The target, the bacterial CRISPR type III-B/RAMP module-associated protein Cmr5: MSQPPKQQDKRTIDQQRAAHAMKLINARKEMGPDAYKKYPSYVDGLPASIVMSGLGQACATLLAATRGKQNDPHRMLYDDLNAWMCQANTYSPYANKRDLLTAITEGTQRDYVRAQAEALAYLVWLKKFSQAFLKNPDAE

The starting design, a minibinder of 68 residues: SEDRELYKGVKMLLMSALNSPDGKITPDQLEDATEVFNMFYDELEDEDYKKEIKSLYERVVRQAEAQQ

Computed backbone of the complex, before any changes:
């Protein structure tokens, strides 16, 4: 999967995070709350999970909660983070890897520290747009 | 298109603030709206999109300032 270089080349990294997160959350909004279900709750909690348990454990927990179902909202969140960390962000230590958790387990500690910081920075924007655009069933 | 998708996202964030319960825009909502507007306004190419986005942002600011 190639990067779309023109617009990303003119943006700061934080603008790239915001633009990417906004696009992903718009896609979640379009699928509707019956499809994304508790995805907003999972986005809200993911940064704290990363801080408390680390990026690798947080990702493994998301995938375990999916129980092998590709349409599960935990998988949606994992896939959205994977898309940023492995596909869209060319400066990521895991750029061009096929799978985030695999990259974490196969990579160096130096890359992991950088990746965790980047995931948290990205999730600031994903959380902002999720809160603004999506209905959170736990808030009802 | 990229321009239309950017417009949709920025508009949605601004409208989320304007549609806040009781018309009350929180400081965090104002900060987010301002940050997103500053990030992307000049990137918008369509003049009608730019005009609408600017108008929406000005409404957000006026509504937030009226609450101080």
């Amino acid at each position: 999967m190639s990067q779309p270089p023109k617009q990303q080349d003119k943006r700061t990294i934080d603008q790239q995070r915001a633009a990417h997160a906004m696009k992903l959350i718009n896609a979640r909004k379009e699928m509707g709350p019956d499809a994304y279900k508790k995805y907003p709750s999972y986005v809200d909690g993911l940064p704290a999970s990363i801080v408390m348990s680390g990026l690798g454990q947080a990702c493994a927990t998301l995938l375990a909660a999916t129980r092998g179902k590709q349409n599960d909202p935990h998988r949606m969140l994992y896939d959205d983070l994977n898309a940023w960390m492995c596909q869209a962000n060319t400066y990521s230590p895991y750029a061009n890897k096929r799978d985030l958790l695999t990259a974490i387990t196969e990579g160096t500690q130096r890359d992991y520290v950088r990746a965790q910081a980047e995931a948290l920075a990205y999730l600031v924007w994903l959380k902002k747009f999720s809160q603004a655009f999506l209905k959170n069933p736990d808030a009802e | 298109s990229e321009d239309r998708e950017l417009y949709k996202g920025v508009k949605m964030l601004l409208m989320s603030a304007l549609n806040s319960p009781d018309g009350k825009i929180t400081p965090d909502q104002l900060e987010d709206a301002t940050e997103v507007f500053n990030m992307f306004y000049d990137e918008l190419e369509d003049e009608d999109y730019k005009k609408e986005i600017k108008s929406l942002y000005e409404r957000v600011v006026r509504q937030a300032e009226a609450q101080q």

The site on Cmr5 was formed by two helical stretches, D14 to E30 and W125 to F133, together with R11 in a loop. The target's A18, A19, M22, W125, F129, A132 and F133 supplied a nonpolar surface, accompanied by charged residues such as R11, D14 and K128.

The starting binder met this site with two helices. From helix 1, M12, L13 and S16 lay against the target's F129, A132 and F133 region. From helix 2, V36, M39 and F40 covered the target surface around W125 and A18, while D32 and E43 made salt bridges. All structures and outcomes here were computed, so superior and inferior refer to a predicted interface score and never to a measured affinity. Each design was made from the best one so far, the incumbent, and compared with it.

The first design combined L13Y and E35V. The binder's L13 had rested against the target's F129 and F133, and its E35 had lain on the target's W125, near the like charge of D14. The result was far inferior by the score, and no reliable binding arrangement was predicted. Tyrosine may have been too bulky and polar for the leucine's place, although valine, a poor helix former, could also have contributed.

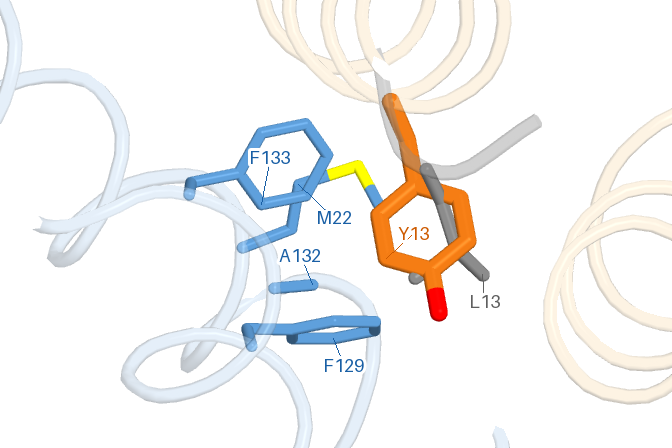
L13Y is shown near the target's F129 and F133, with the old side chain gray, the new one orange and target residues blue. The close-ups each come from a single predicted structure, whose polar contacts are dashed; the discussion ignores those that don't recur across predictions.

Next came S16F and E43Y. The binder's S16 had touched the target's A132 and hydrogen-bonded to its backbone, while E43 had paired with the target's R11. By the score this design was far inferior, and its placement on Cmr5 was uncertain. Phenylalanine has no side-chain hydrogen-bond donor and tyrosine has no negative charge, so either substitution could have removed a useful polar contact.

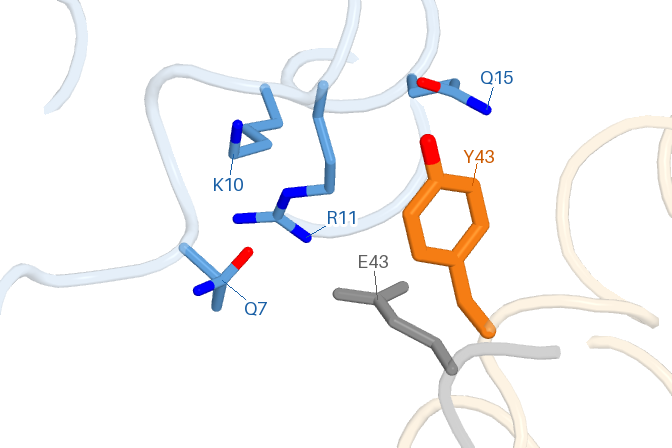
E43Y is shown with the target's Q7, K10, R11 and Q15.

L13E and E35M returned to the binder leucine beside the target's F129 and F133 and the binder glutamate on the target's W125. The pair proved far inferior by the score and gave no dependable model of the complex. Burying a charge against phenylalanines is costly, which plausibly outweighed any relief from removing the charge near the target's D14.

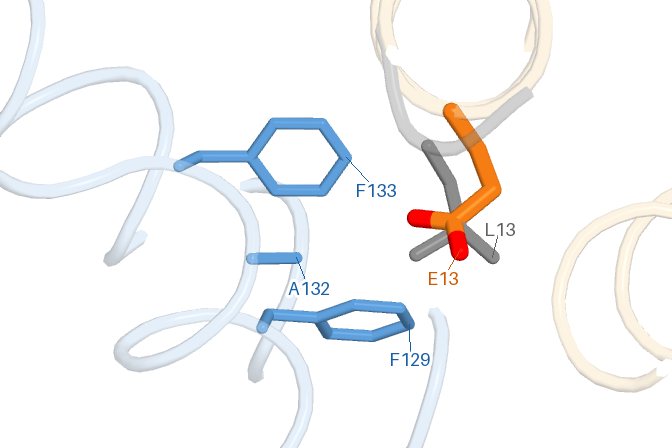
L13E is shown beside the target's F129, A132 and F133.

G9F and M39H changed both binder helices. G9 had only grazed the target's M22, N26 and F133, whereas M39 had stretched across the target's D14, Q15, A18 and W125. The design ranked far inferior by the score, with no clear docking position. There may have been no room for a ring at position 9, and histidine may have been a poor replacement for a flexible, nonpolar methionine.

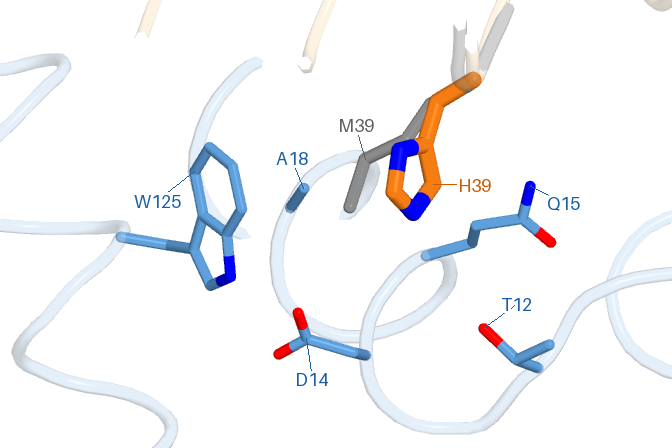
M39H is overlaid on the incumbent's pose, among the target's D14, Q15, A18 and W125.

L6A shortened a helix 1 leucine that had lightly touched the target's M22, and D32N neutralized the binder aspartate paired with the target's K128. This combination was far inferior by the score and could not be placed with confidence. Asparagine keeps roughly the shape of aspartate, which suggested that the charge mattered, though the smaller side chain at position 6 offered another explanation.

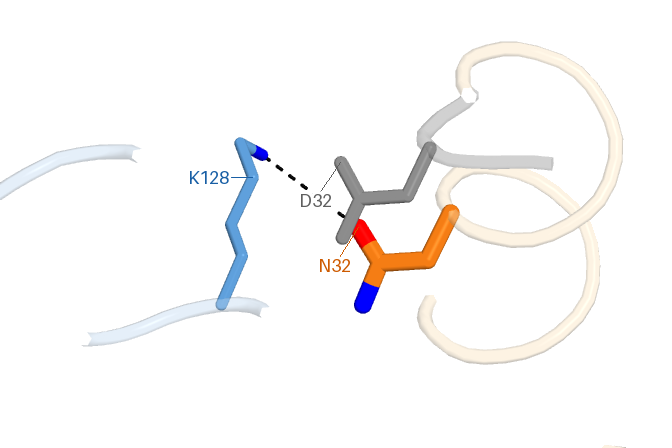
D32N is shown next to the target's K128.

S16F was then paired with M39S, replacing the binder serine bonded to the target's A132 and the methionine that spanned the target's D14, Q15, A18 and W125. The score put this design far below the incumbent, and no trustworthy complex emerged. A likely reading was that phenylalanine crowded one close contact while serine was too short to fill the other.

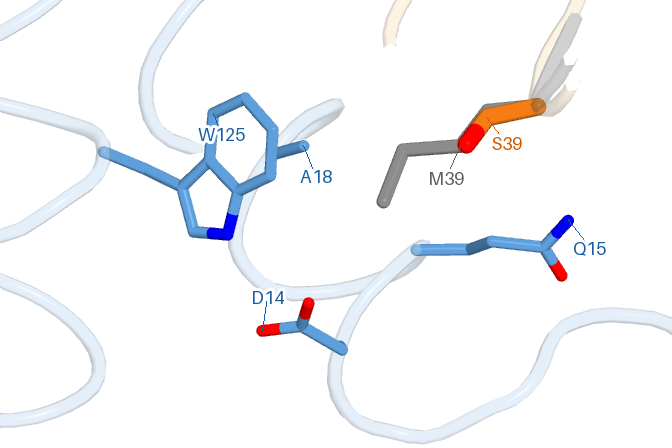
M39S is overlaid on the incumbent's pose, with the target's D14, Q15, A18 and W125.

The following design carried M12A and E35Q. The binder's M12 had contacted the target's K29 and F133, and E35 had sat on the target's W125, close to D14. It was superior by the score and became the incumbent, so both substitutions were carried forward. A12 still touched F133, and Q35 still lay on W125. The binder's F40 gained contact with the target's Q15, while M39 lost contact with the target's A18. Glutamine probably kept the packing of glutamate without its repulsion from D14, and alanine may have let helix 1 settle more comfortably. Neither substitution was tested alone, so the credit could not be divided.

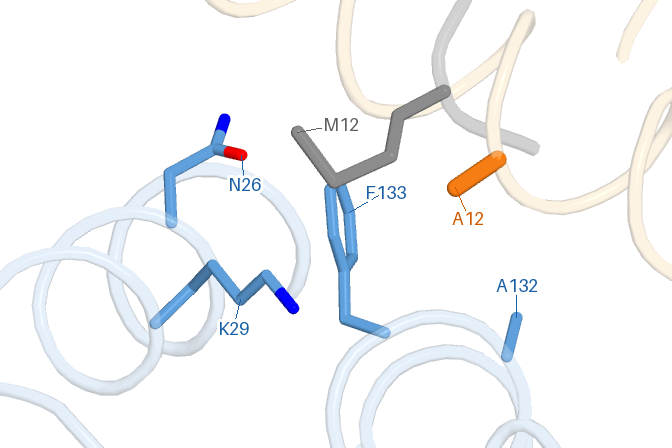
M12A is shown with the target's N26, K29, A132 and F133.

On this new background, K8F replaced a helix 1 lysine that had formed a salt bridge with the target's E30. With it, F40Y added a hydroxyl to the binder ring lying on the target's Q15, A18, A19 and M22. The outcome was far inferior by the score. The binder was modelled in a different position, where F8 had no consistent partner and Y40 met the target's T61, L62, A65 and H74, hydrogen-bonding to the backbone of L62. The lost charge pair or the cost of burying a hydroxyl may have disfavored the original site.

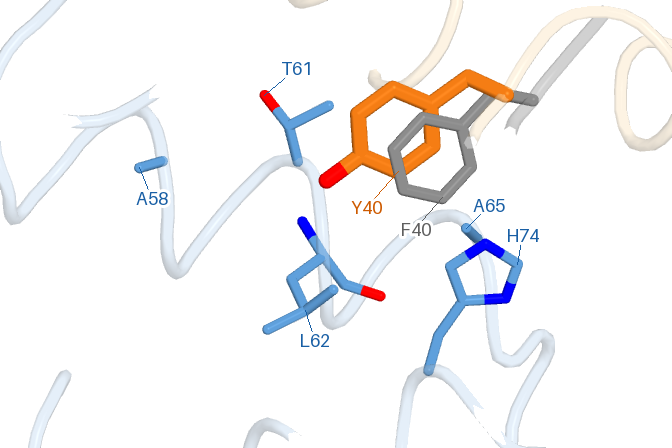
F40Y is shown near the target's T61, L62, A65 and H74, with the old binder laid onto the new pose.

L6Y and A12Q enlarged two helix 1 residues, which had touched the target's M22 and F133, respectively. By the score, the design was far inferior. Y6 hydrogen-bonded to the target's R11 and touched A19, while Q12 hydrogen-bonded to the target's K29 and retained F133. On helix 2, V36 gained the target's F129, but Q35 lost W125 and F40 lost Q15. The new hydrogen bonds may have come at the expense of the overall fit.

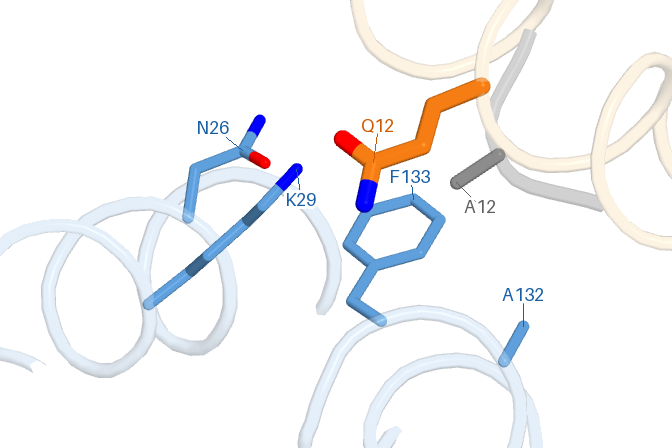
A12Q is shown among the target's N26, K29, A132 and F133.

E5T and D32F exchanged two acidic binder residues. E5 had hydrogen-bonded to the target's N26, and D32 had made the salt bridge with the target's K128. This design came out far inferior by the score, without a credible bound arrangement. Threonine was perhaps too short to reach N26, and phenylalanine could not balance the lysine's charge.

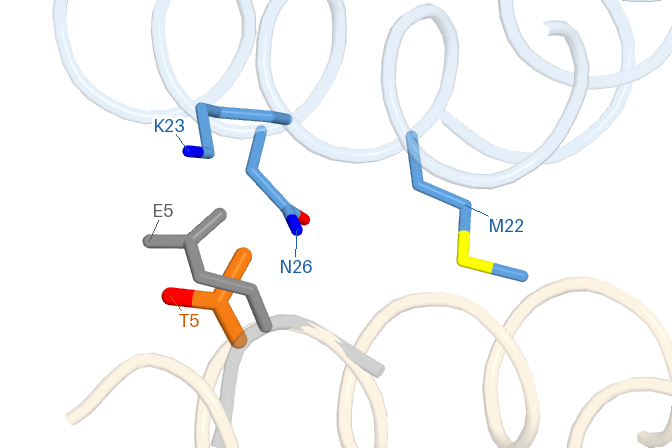
E5T is overlaid on the incumbent's pose, near the target's M22, K23 and N26.

V10F altered a helix 1 valine that had just brushed the target's M22, and E43Q altered the binder glutamate paired with the target's R11. Together they were far inferior by the score. F10 still made little contact, while Q43 stayed against R11 with a hydrogen bond in place of the salt bridge. Other contacts rearranged, with the binder's V36 moving from the target's W125 to F129. A neutral partner may have served arginine less well, or the larger residue at position 10 may have disturbed the binder's own packing.

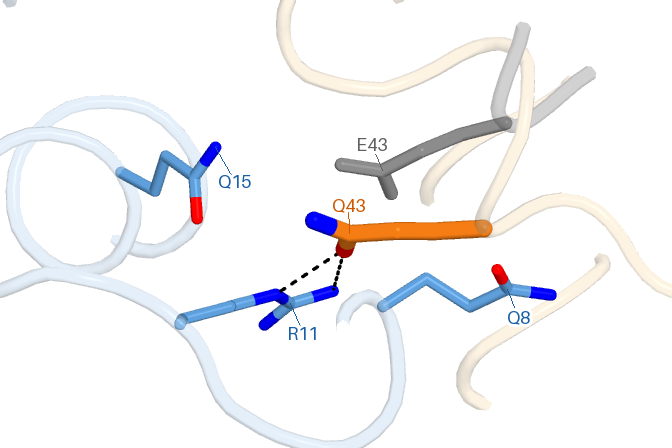
E43Q is shown with the target's Q8, R11 and Q15.

In the design with S16L and F40Q, the original binder serine had touched the target's A132, and the phenylalanine had covered the target's Q15, A18, A19 and M22. It was far inferior by the score, and the prediction did not settle on a complex. Polar glutamine probably covered that largely nonpolar patch poorly, and leucine, like phenylalanine before it, may have been too large at position 16.

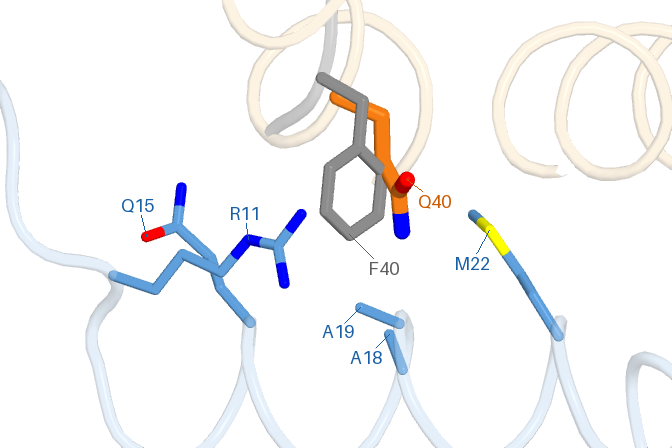
F40Q is overlaid on the incumbent's pose, against the target's Q15, A18, A19 and M22.

G9L and A12K lengthened two residues on one face of helix 1. G9 had skimmed the target's M22, F129 and F133, and A12 had rested on F133. The score judged this design far inferior, and its binding geometry remained unresolved. Small residues at these positions may have been what allowed the helix to approach the target's aromatic rings.

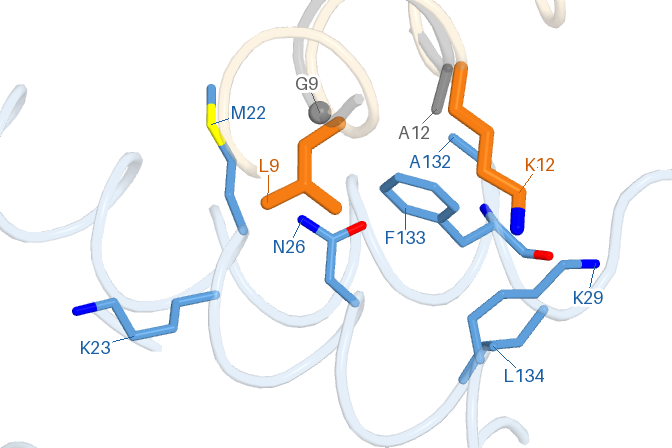
G9L and A12K are overlaid on the incumbent's pose, near the target's M22, N26, K29 and F133.

G9F was next combined with D32Q, changing the binder glycine near the target's M22, F129 and F133 and the aspartate paired with the target's K128. The result, far inferior by the score, had no convincing placement. It fitted both crowding at position 9 and a need for negative charge at position 32, without separating the two.

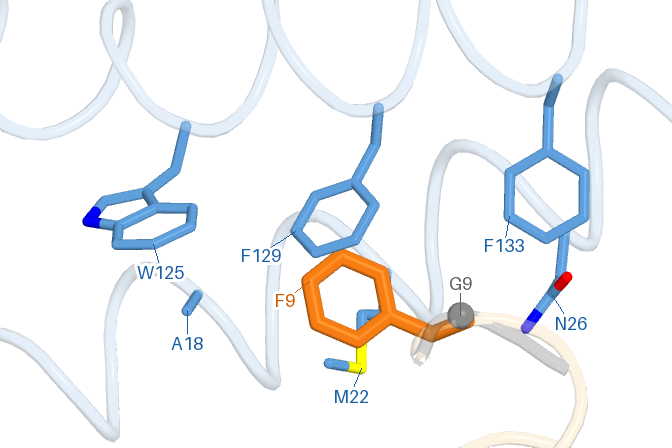
G9F is overlaid on the incumbent's pose, with the target's M22, W125, F129 and F133.

E2W and L13W put two tryptophans into helix 1. The binder's E2 had formed a salt bridge with the target's R11, and in this incumbent L13 had touched the target's F129 and A132. The design was far inferior by the score and yielded no reliable interface. Tryptophan may have overfilled a space suited to leucine, and the loss of a partner for R11 could have added to the cost.

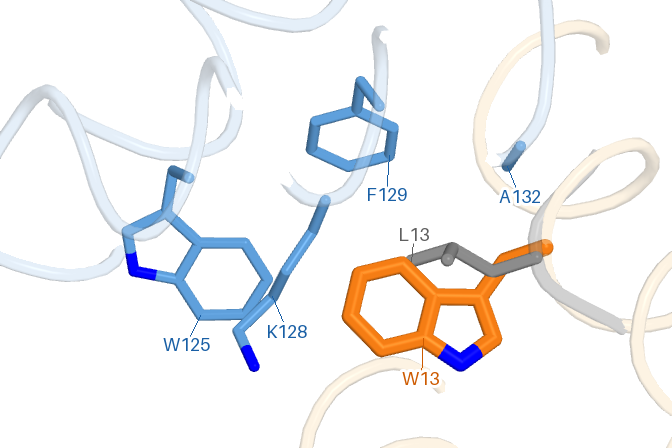
L13W is overlaid on the incumbent's pose, beside the target's W125, K128, F129 and A132.

L6S and F40Q changed two binder residues that had shared the target's M22, with F40 also reaching the target's Q15, A18 and A19. By the score the pair was far inferior, leaving the binder's position in doubt. Making both side chains polar probably deprived the methionine of its hydrophobic cover.

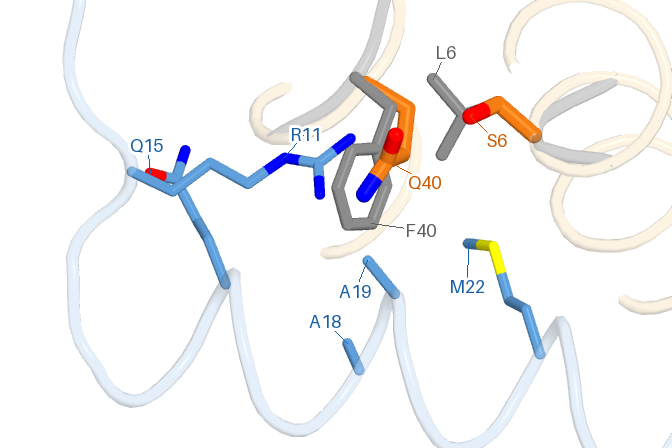
F40Q and L6S are overlaid on the incumbent's pose, around the target's Q15, A18, A19 and M22.

L6K and K8R replaced the binder leucine on the target's M22 and the binder lysine paired with the target's E30. This design was inferior by the score, though not drastically. R8 kept the salt bridge and touched the target's F133, while K6 still lay on M22 but brought a positive charge near the target's R11. The binder's E2 lost its salt bridge to R11, and M39 lost its contact with the target's D14 and its backbone hydrogen bond to Q15, while regaining A18. Lysine's hydrocarbon stem seemed able to stand in for leucine, with its charge the likely liability.

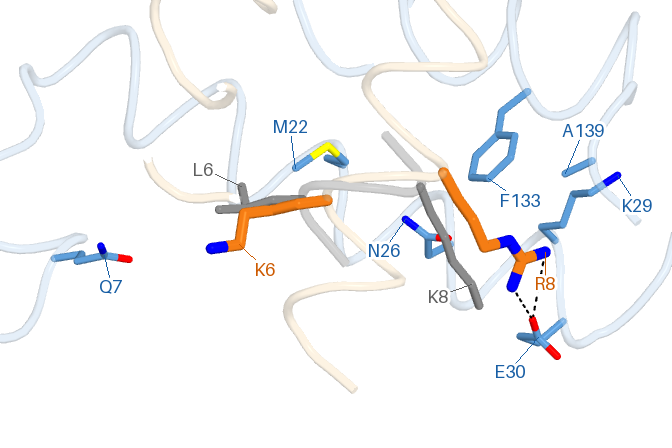
K8R and L6K are shown with the target's M22, N26, E30 and F133.

L14H in helix 1 and P27D in helix 2 changed binder residues that had made no persistent contact with Cmr5. The design was superior by the score, and both substitutions passed into the new incumbent. Neither H14 nor D27 made a persistent contact either, so the contacts did not explain the gain. An effect on the binder's own fold was possible but was not demonstrated.

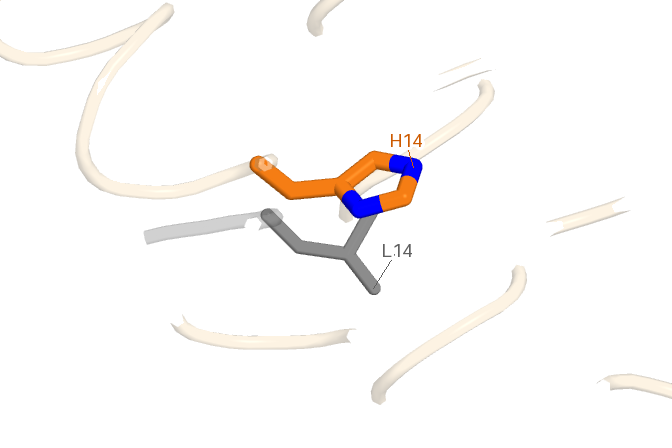
L14H is shown on the binder, with no target residue near enough to be drawn.

E43L replaced the binder glutamate paired with the target's R11, and E45W replaced a binder loop residue with no regular target partner. Against the new incumbent, this design was far inferior by the score. The binder shifted, with L43 on the target's Q15 and W45 on the target's Q3 and P4. Its S16 gained a hydrogen bond to the backbone of the target's A132, but its E5 lost all contact with the target's N26. The added packing apparently did not make up for the lost salt bridge and hydrogen bonds.

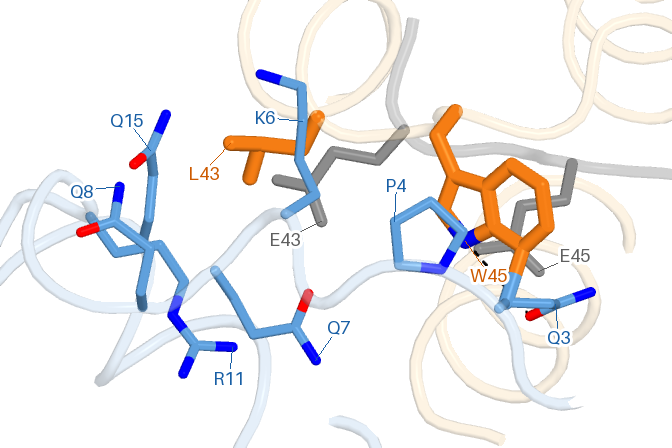
E43L and E45W are shown with the target's Q3, P4, R11 and Q15.

The best design overall carried M12A, L14H, P27D and E35Q: SEDRELYKGVKALHMSALNSPDGKITDDQLEDATQVFNMFYDELEDEDYKKEIKSLYERVVRQAEAQQ

It was far superior to the starting design by the score, and its interface was predicted with confidence.

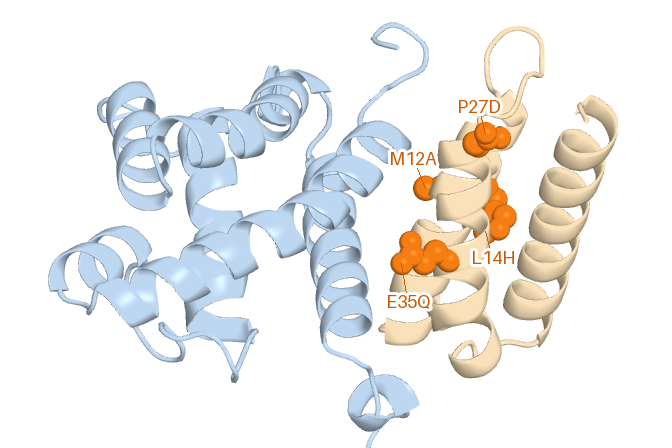
The final complex is shown with the target pale blue, the binder pale orange and the side chains of M12A, L14H, P27D and E35Q as orange spheres.

For a binder to this site, the predictions favored a closely fitted nonpolar center. On helix 1, that meant L6 against the target's M22 and L13 against the target's F129, with small residues, G9, A12 and S16, where the helix passed the target's A132 and F133. On helix 2, it meant V36 and a flexible M39 against the target's W125, a neutral Q35 on the same ring, and F40 over the target's Q15, A18, A19 and M22. Around this center the predictions favored complementary polar groups: acidic E2 and E43 for the target's R11, acidic D32 for its K128, basic K8 for its E30, and E5 hydrogen-bonding to its N26.

The predictions disfavored designs with bulky residues at binder positions 9, 12 or 16, more polar replacements at 6, 13, 39 or 40, broken salt bridges, or like charges near the target's R11 and D14. Because substitutions always came in pairs, each of these preferences remained an inference. Reaching for extra contacts with larger side chains did not improve the predicted interface, and the favored designs kept its nonpolar center and charge pairs in place.